Client: The target is a metal-dependent protein hydrolase from Mesangiospermae: LWQWKLHLFELEQELKTDPLTKYVLYEDERSKGWRVQAVSVAPDRFESRKALPEKWRGMRDDELSKETGIPGCVFIHMSGFIGGNKTYEGALEMARAALKC

The starting nanobody is: QVQLQESGGGLVQAGGSLRVSCAASGRDAYNLVMAWFRQAPGKEREFLAAMTLQGITKYGDSVRGRFTISRDYAKNSVDLQLDGLRPEDTAVYYCAAVNRARPPASESEYSYWGQGTQVTVSS

The two are predicted to dock like this:
């Protein structure tokens, strides 16, 4: 997982992408749920390019699903670093909604 | 304000395994390095392992290969899997935390501490 971060930054430098990627989606092997994780500003920094929205941070399950309007939400970490949904489609919707904030 | 709550301690036979967990809560519990220390009777606290929010780990030399730190973002918790336990692993295991980007190994660099959970390994 950490290895994809190095590859992403190298690719972005080679391609000179703009706008830069804000979120990555991946399946959590333990729970089989999906994660939406904010990409850091640089490989050696922990600051997110665009942290998940403040209004959702620390919320979980049905409360979060109601607030976002997206079924299957599991959580948004209080840092905004990462969130989760039971399905890929839900995680993708969370990422899209977060981009509009 | 950060509150740390350890769980999972207990009595286990030598050679056995145990998992201890630490949940962080409170207004400032959002960007924490979380770590495990232990203290056996008559000894100084010993660094075991730490993990940053982003998953960067550091391990103490004495437990490398036997103990594994992992993080559960949904629960805002950190676990330490204790494998191959020996009677000399008997100690109180403490969770600690600090708002830092890198995982320090010195106990003096940690701002928040749990109450500890007892792990006892019988022969």
């Amino acid at each position: 997982l950490w290895q994809w971060k190095l590859h992403l930054f190298e690719l972005e430098q080679e391609l000179k992408t703009d706008p830069l990627t804000k979120y990555v989606l991946y399946e959590d092997e333990r729970s089989k749920g999906w994660r939406v994780q904010a990409v850091s500003v640089a490989p050696d920094r922990f600051e997110s390019r665009k942290a998940l929205p403040e209004k959702w941070r620390g919320m979980r399950d049905d409360e979060l699903s109601k607030e976002t309007g997206i079924p299957g939400c599991v959580f948004i970490h209080m840092s905004g670093f990462i969130g989760g949904n039971k399905t890929y489609e839900g995680a993708l919707e969370m990422a899209r909604a977060a981009l509009k904030c | 304000q950060v509150q740390l709550q350890e769980s999972g301690g207990g009595l286990v036979q030598a050679g056995g395994s145990l998992r201890v967990s630490c949940a962080a809560s409170g207004r400032d519990a959002y960007n924490l390095v979380m770590a495990w220390f232990r203290q056996a009777p008559g000894k100084e606290r010993e660094f075991l392992a730490a993990m940053t929010l982003q998953g960067i780990t550091k391990y103490g030399d004495s437990v490398r290969g036997r103990f594994t730190i992992s993080r559960d973002y949904a629960k805002n918790s950190v676990d330490l899997q204790l494998d191959g336990l020996r009677p000399e692993d008997t100690a109180v295991y403490y969770c600690a935390a600090v708002n830092r980007a890198r995982p320090p190994a010195s106990e003096s660099e940690y701002s928040y501490w749990g109450q500890g959970t007892q792990v006892t390994v019988s022969s």

Consultant: The structures and binding outcomes are all predictions, with no measurements behind them.

Client: Numbering straight along each chain, what does the nanobody mutant Y30G/A101D do?

Consultant: Computed binding goes up, making it the running best. In CDR1, Tyr30 rests against the target's Met78 and Ser79, whereas Gly30 only skims those residues and His77. In CDR3, position 101 meets the target's Phe46 as either alanine or aspartate. This pair alone cannot tell us which mutation helps.

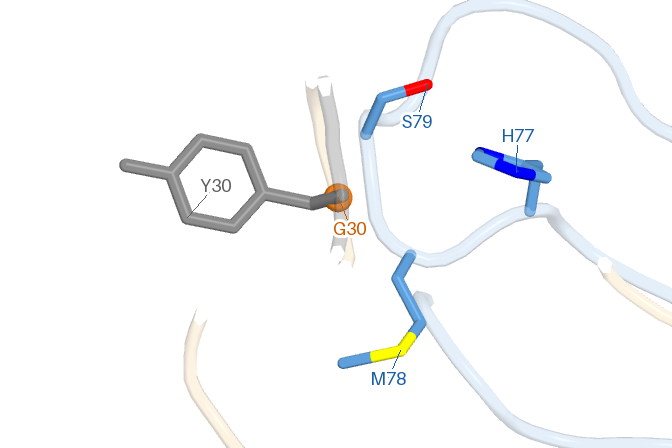
Y30G beside His77, Met78 and Ser79, with the old side chain in gray, the new residue in orange and these target residues in blue. Each close-up shows one of several predicted models, with close polar atoms joined by dashes; the text follows the consensus of the predictions, so the two can differ.

Client: What if D101A restores the alanine?

Consultant: Predicted binding is essentially unchanged, so the running best keeps Asp101. Both side chains lie against the target's Phe46. Since this mutant differs from the start only by Y30G, the glycine appears to account for the earlier gain.

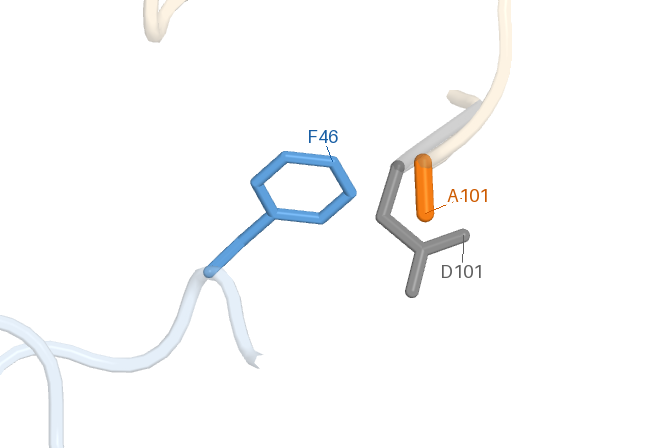
D101A next to the target's Phe46.

Client: And V33S/D101A?

Consultant: This is a better predicted binder, and both mutations carry forward. Val33 in CDR1 has no lasting target contact, while Ser33 grazes the target's Phe46, and Ala101 now meets Arg45 as well as Phe46. The binder's Asn31 and Leu53 also gain contact with Phe46, although Gln54 loses its hydrogen bond to that residue's backbone, and framework Arg19 comes near the target's like-charged Arg30. D101A alone is neutral, which points to the serine, perhaps because it lets the loops settle around Phe46.

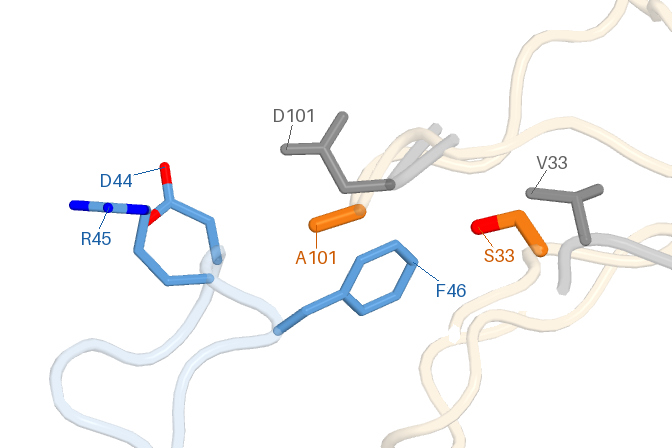
V33S/D101A with the target's Asp44, Arg45 and Phe46.

Client: How does P104Y fare?

Consultant: It is predicted to boost binding and joins the running best. Neither proline nor tyrosine at this CDR3 position makes a stable contact with the target, so the contacts do not explain the gain. An effect on loop shape is one possibility.

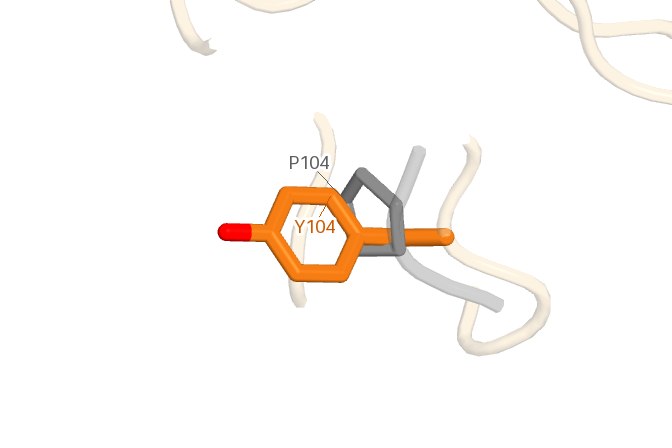
P104Y, with no target residue near enough to be drawn.

Client: What about G26L/L32Y?

Consultant: Computed binding goes down sharply, and neither CDR1 mutation is kept. Position 26 trades a faint contact with the target's Met78 for one with His77, while position 32 still just brushes Phe46. The binder's Tyr73 loses contact with the target's His77. New interactions, including a hydrogen bond from binder Asn31 to target Ser79 and a salt bridge from binder Asp79 to target Arg30, evidently do not compensate. Either mutation could be responsible.

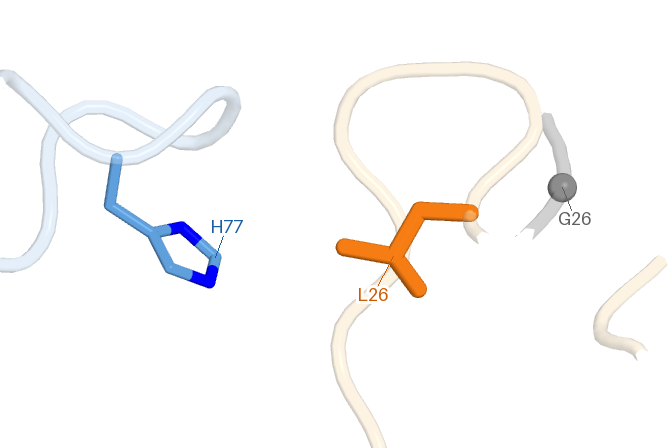
G26L near the target's His77, with the old binder laid onto the new pose.

Client: What happens with G30D/L53F?

Consultant: It is a far poorer predicted binder, so it is dropped. In the running best, Gly30 lies lightly along the target's His77, Met78 and Ser79, and Leu53 in CDR2 nestles against the target's Phe46 and Phe81. The mutant cannot be placed reliably on the target. Both side chains grow, so crowding is plausible at either site.

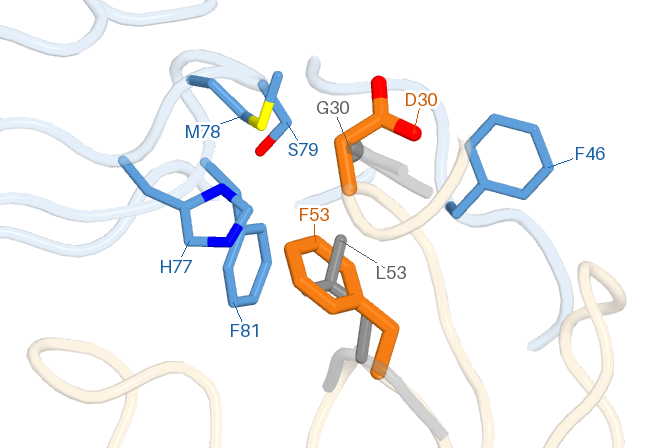
G30D/L53F with the target's Phe46, His77, Met78, Ser79 and Phe81.

Client: And G30V alone?

Consultant: That is predicted to diminish binding, and Gly30 stays. Valine makes fuller contact with the target's Met78 and Ser79, as the original tyrosine does. The binder's Asn76 also reaches Met78, and its Asp79 forms a salt bridge with the target's Arg30. Yet glycine beats both valine and tyrosine, suggesting that clearance or backbone freedom matters more here than added contact.

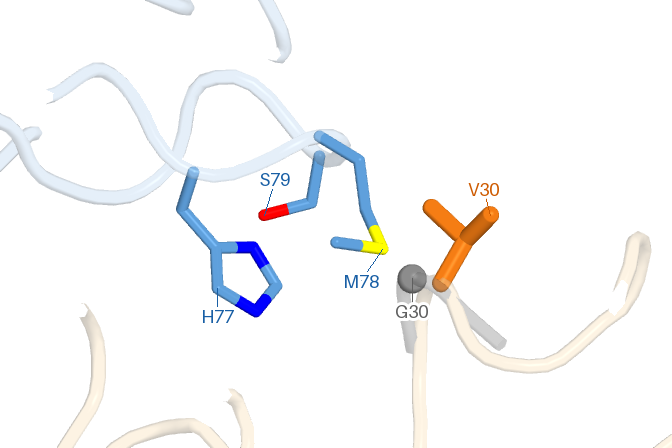
G30V beside the target's His77, Met78 and Ser79.

Client: What does S33A do?

Consultant: Computed binding falls steeply, so Ser33 is retained. Alanine loses serine's light touch on the target's Phe46, although the binder's Gln54 gains contact with that residue. With both alanine and valine faring worse than serine, small size seems insufficient. The hydroxyl probably matters, though no hydrogen bond from it to the target is evident.

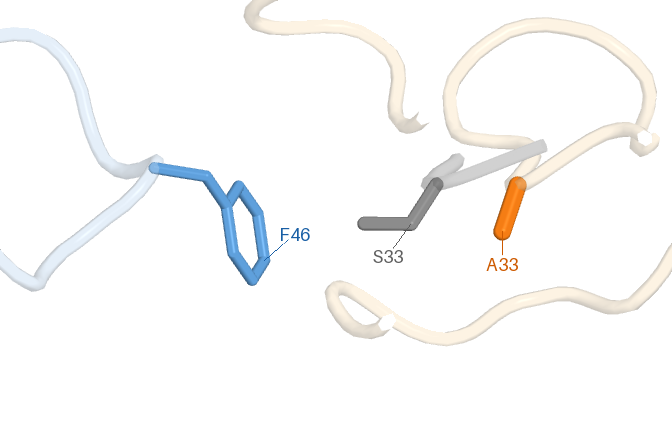
S33A near the target's Phe46.

Client: How about N31W/A101R?

Consultant: The pair is predicted to diminish binding greatly and is set aside. Asn31 sits against the target's Phe46, whereas Trp31 meets Ser79 instead. Ala101 fits along the target's Asp44, Arg45 and Phe46, but Arg101 keeps only Phe46. The binder's Leu53 also loses Phe46, while Gln54 gains contact and a hydrogen bond to its backbone. The added bulk may rearrange this patch, but the effects of the two mutations cannot be separated.

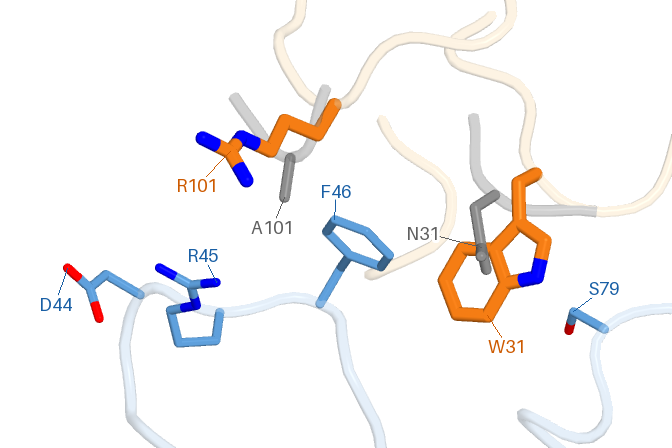
N31W/A101R with the target's Asp44, Arg45, Phe46 and Ser79.

Client: And N99R/A101S, both in CDR3?

Consultant: A much poorer predicted binder results, leaving the running best in place. Arg99 loses the slight contact Asn99 has with the target's Phe46. Ser101 stays against Phe46 and hydrogen-bonds to the target's Asp44 backbone, but gives up alanine's fit against Arg45. A new hydrogen bond need not bring a net gain, since polar groups must shed water to form one.

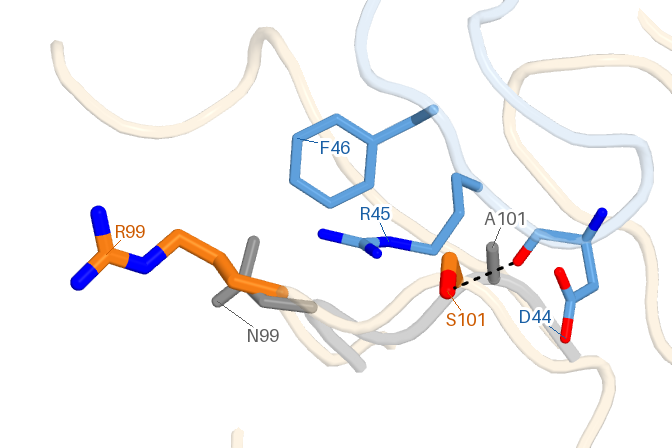
N99R/A101S with the target's Asp44, Arg45 and Phe46.

Client: What is the outcome for G26D/N99A?

Consultant: Computed binding goes far down, and neither mutation carries forward. Before and after, position 26 skims the target's Met78 and position 99 skims its Phe46. The contacts offer no explanation for the loss.

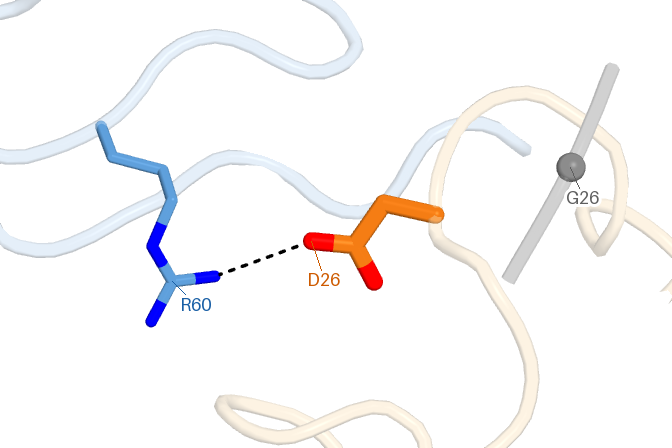
G26D and the target's Arg60, with the old binder laid onto the new pose.

Client: How does L53I compare?

Consultant: It is predicted to diminish binding severely, so Leu53 stays. Isoleucine still lies against the target's Phe46 and Phe81. It matches leucine in size and is also hydrophobic, but it branches closer to the backbone, which suggests that this aromatic patch is sensitive to exact shape.

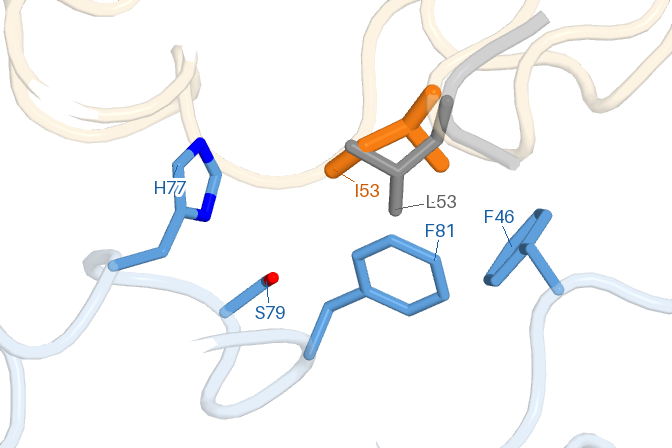
L53I among the target's Phe46, His77, Ser79 and Phe81.

Client: What about L53F/N99W?

Consultant: This mutant is a far poorer predicted binder and is discarded. It replaces Leu53, against the target's Phe46 and Phe81, and Asn99, at the edge of Phe46, with large rings, and no trustworthy bound arrangement emerges. Both mutants containing Phe53 behave this way, which casts suspicion on it, though each carries another mutation.

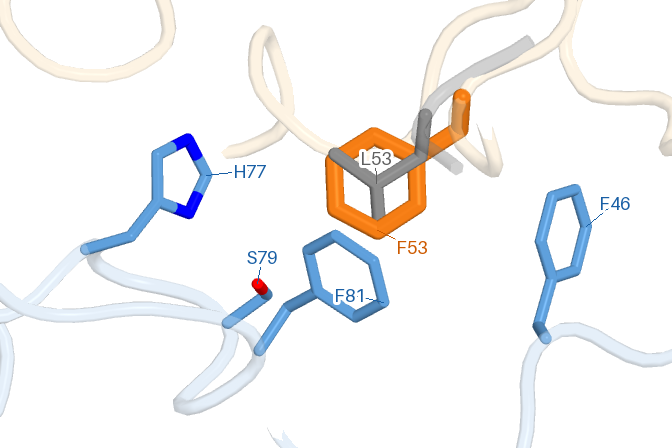
L53F among the target's Phe46, His77, Ser79 and Phe81.

Client: And L53V?

Consultant: Computed binding drops heavily, and leucine is kept. Its contacts with the target's Phe46 and Phe81 give way to a placement too uncertain to interpret. Valine is shorter and branches early like isoleucine, supporting the idea that leucine's reach and shape both count.

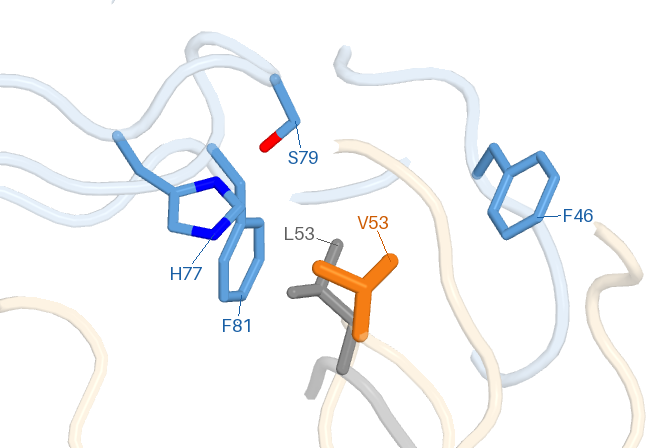
L53V with the target's Phe46, His77, Ser79 and Phe81.

Client: What does L32F/S33N give?

Consultant: It gives a much poorer predicted binder, so the running best stands. Leu32 and Ser33 each brush the target's Phe46, while neither replacement holds a target contact. The binder's Asn31 also loses Phe46, and Ala101 loses the target's Arg45. Either larger side chain might be disturbing the neighboring loops.

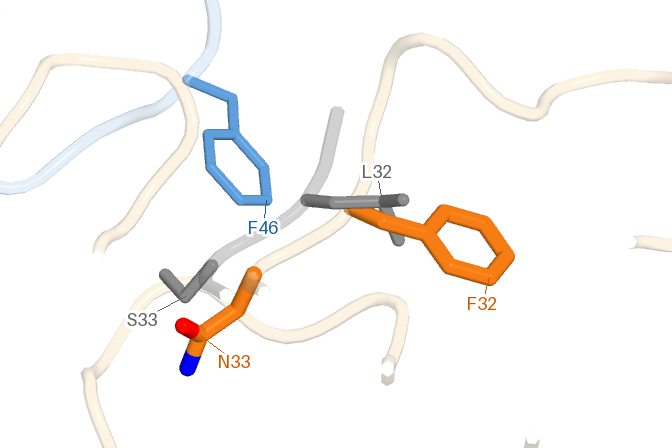
L32F/S33N near the target's Phe46.

Client: How does G30N/G55L fare?

Consultant: Predicted binding goes down markedly, and both glycines stay. Gly30 skirts the target's His77, Met78 and Ser79, and Gly55 in CDR2 just reaches its Trp2. The mutant's position on the target is unresolved. That fits a need for room at position 30, but Leu55 could equally be the cause.

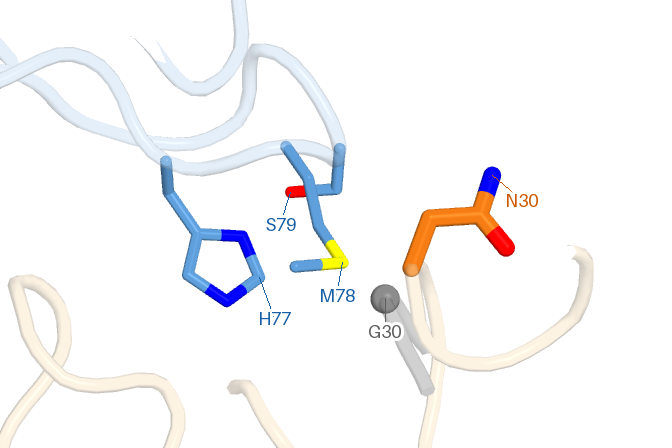
G30N beside the target's His77, Met78 and Ser79.

Client: What about N31D?

Consultant: Computed binding holds about level, and the running best keeps Asn31. Aspartate rests against the target's Phe46 just as asparagine does. Their shapes are similar, and the negative charge appears to be tolerated.

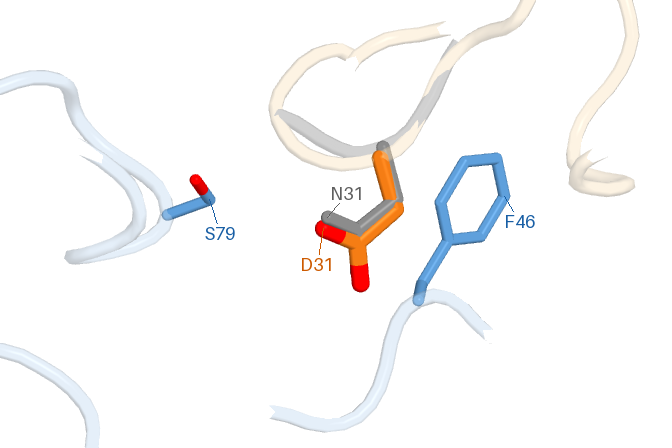
N31D with the target's Phe46 and Ser79.

Client: And Q54V/I56F in CDR2?

Consultant: The pair is predicted to diminish binding strongly and is not adopted. Val54 preserves the backbone hydrogen bond to the target's Lys5 and the contact with Phe81, but loses Gln54's hydrogen bond to the target's Arg45 backbone. Ile56 leans on the target's Trp2, whereas Phe56 meets Leu6 and Pro43. The lost bond, the shifted hydrophobic contact or both could be responsible.

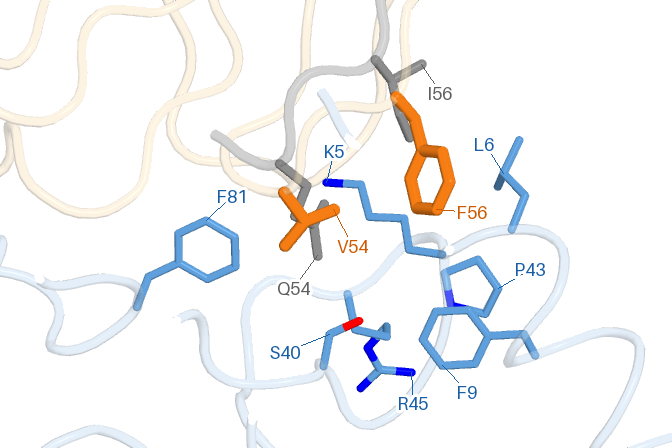
Q54V/I56F with target residues including Lys5, Leu6, Pro43, Arg45 and Phe81.

Client: Which design comes out best overall?

Consultant: Y30G/V33S/P104Y is a far better predicted binder than the start, with moderate confidence in its modelled interface. Its sequence is: QVQLQESGGGLVQAGGSLRVSCAASGRDAGNLSMAWFRQAPGKEREFLAAMTLQGITKYGDSVRGRFTISRDYAKNSVDLQLDGLRPEDTAVYYCAAVNRARPYASESEYSYWGQGTQVTVSS

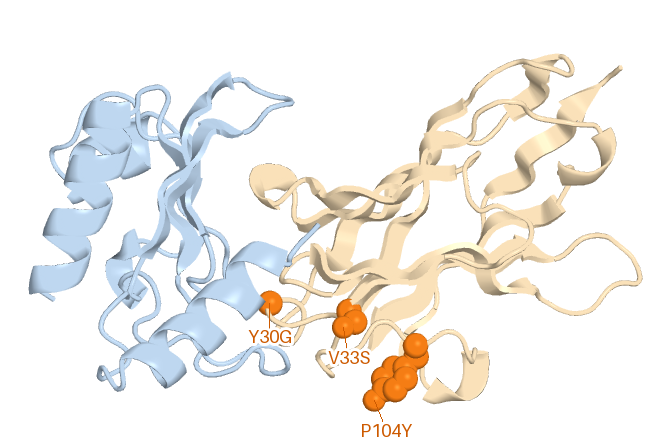
The final complex, with the target in pale blue, the binder in pale orange and the side chains that differ from the start as orange spheres.

Client: So what does this target want from a binder?

Consultant: The predictions favor a close fit around the target's Phe46 and Phe81. On the binder, that means leucine at 53 against both rings, asparagine or aspartate at 31 against Phe46, and a compact residue at 101, where alanine and aspartate perform alike when compared directly. They also favor glycine at 30, serine at 33 and tyrosine over proline at 104, although these touch the target lightly or not at all.

The rest of the modelled interface includes the binder's Gln54 hydrogen-bonding to the target's Lys5 and Arg45, Ile56 on Trp2 and Ala29 on Met78. The framework takes part too, with aromatic Tyr73 against the target's Phe75, His77, Phe81 and Ile82, Ala74 on Phe75, and polar Asn76 hydrogen-bonding to His77, though no mutant tests those positions.

The predictions argue against isoleucine or valine at 53, valine or tyrosine at 30, and removing the hydroxyl at 33. Paired mutations that add bulk around the target's Phe46 also fare poorly, even when they create new contacts.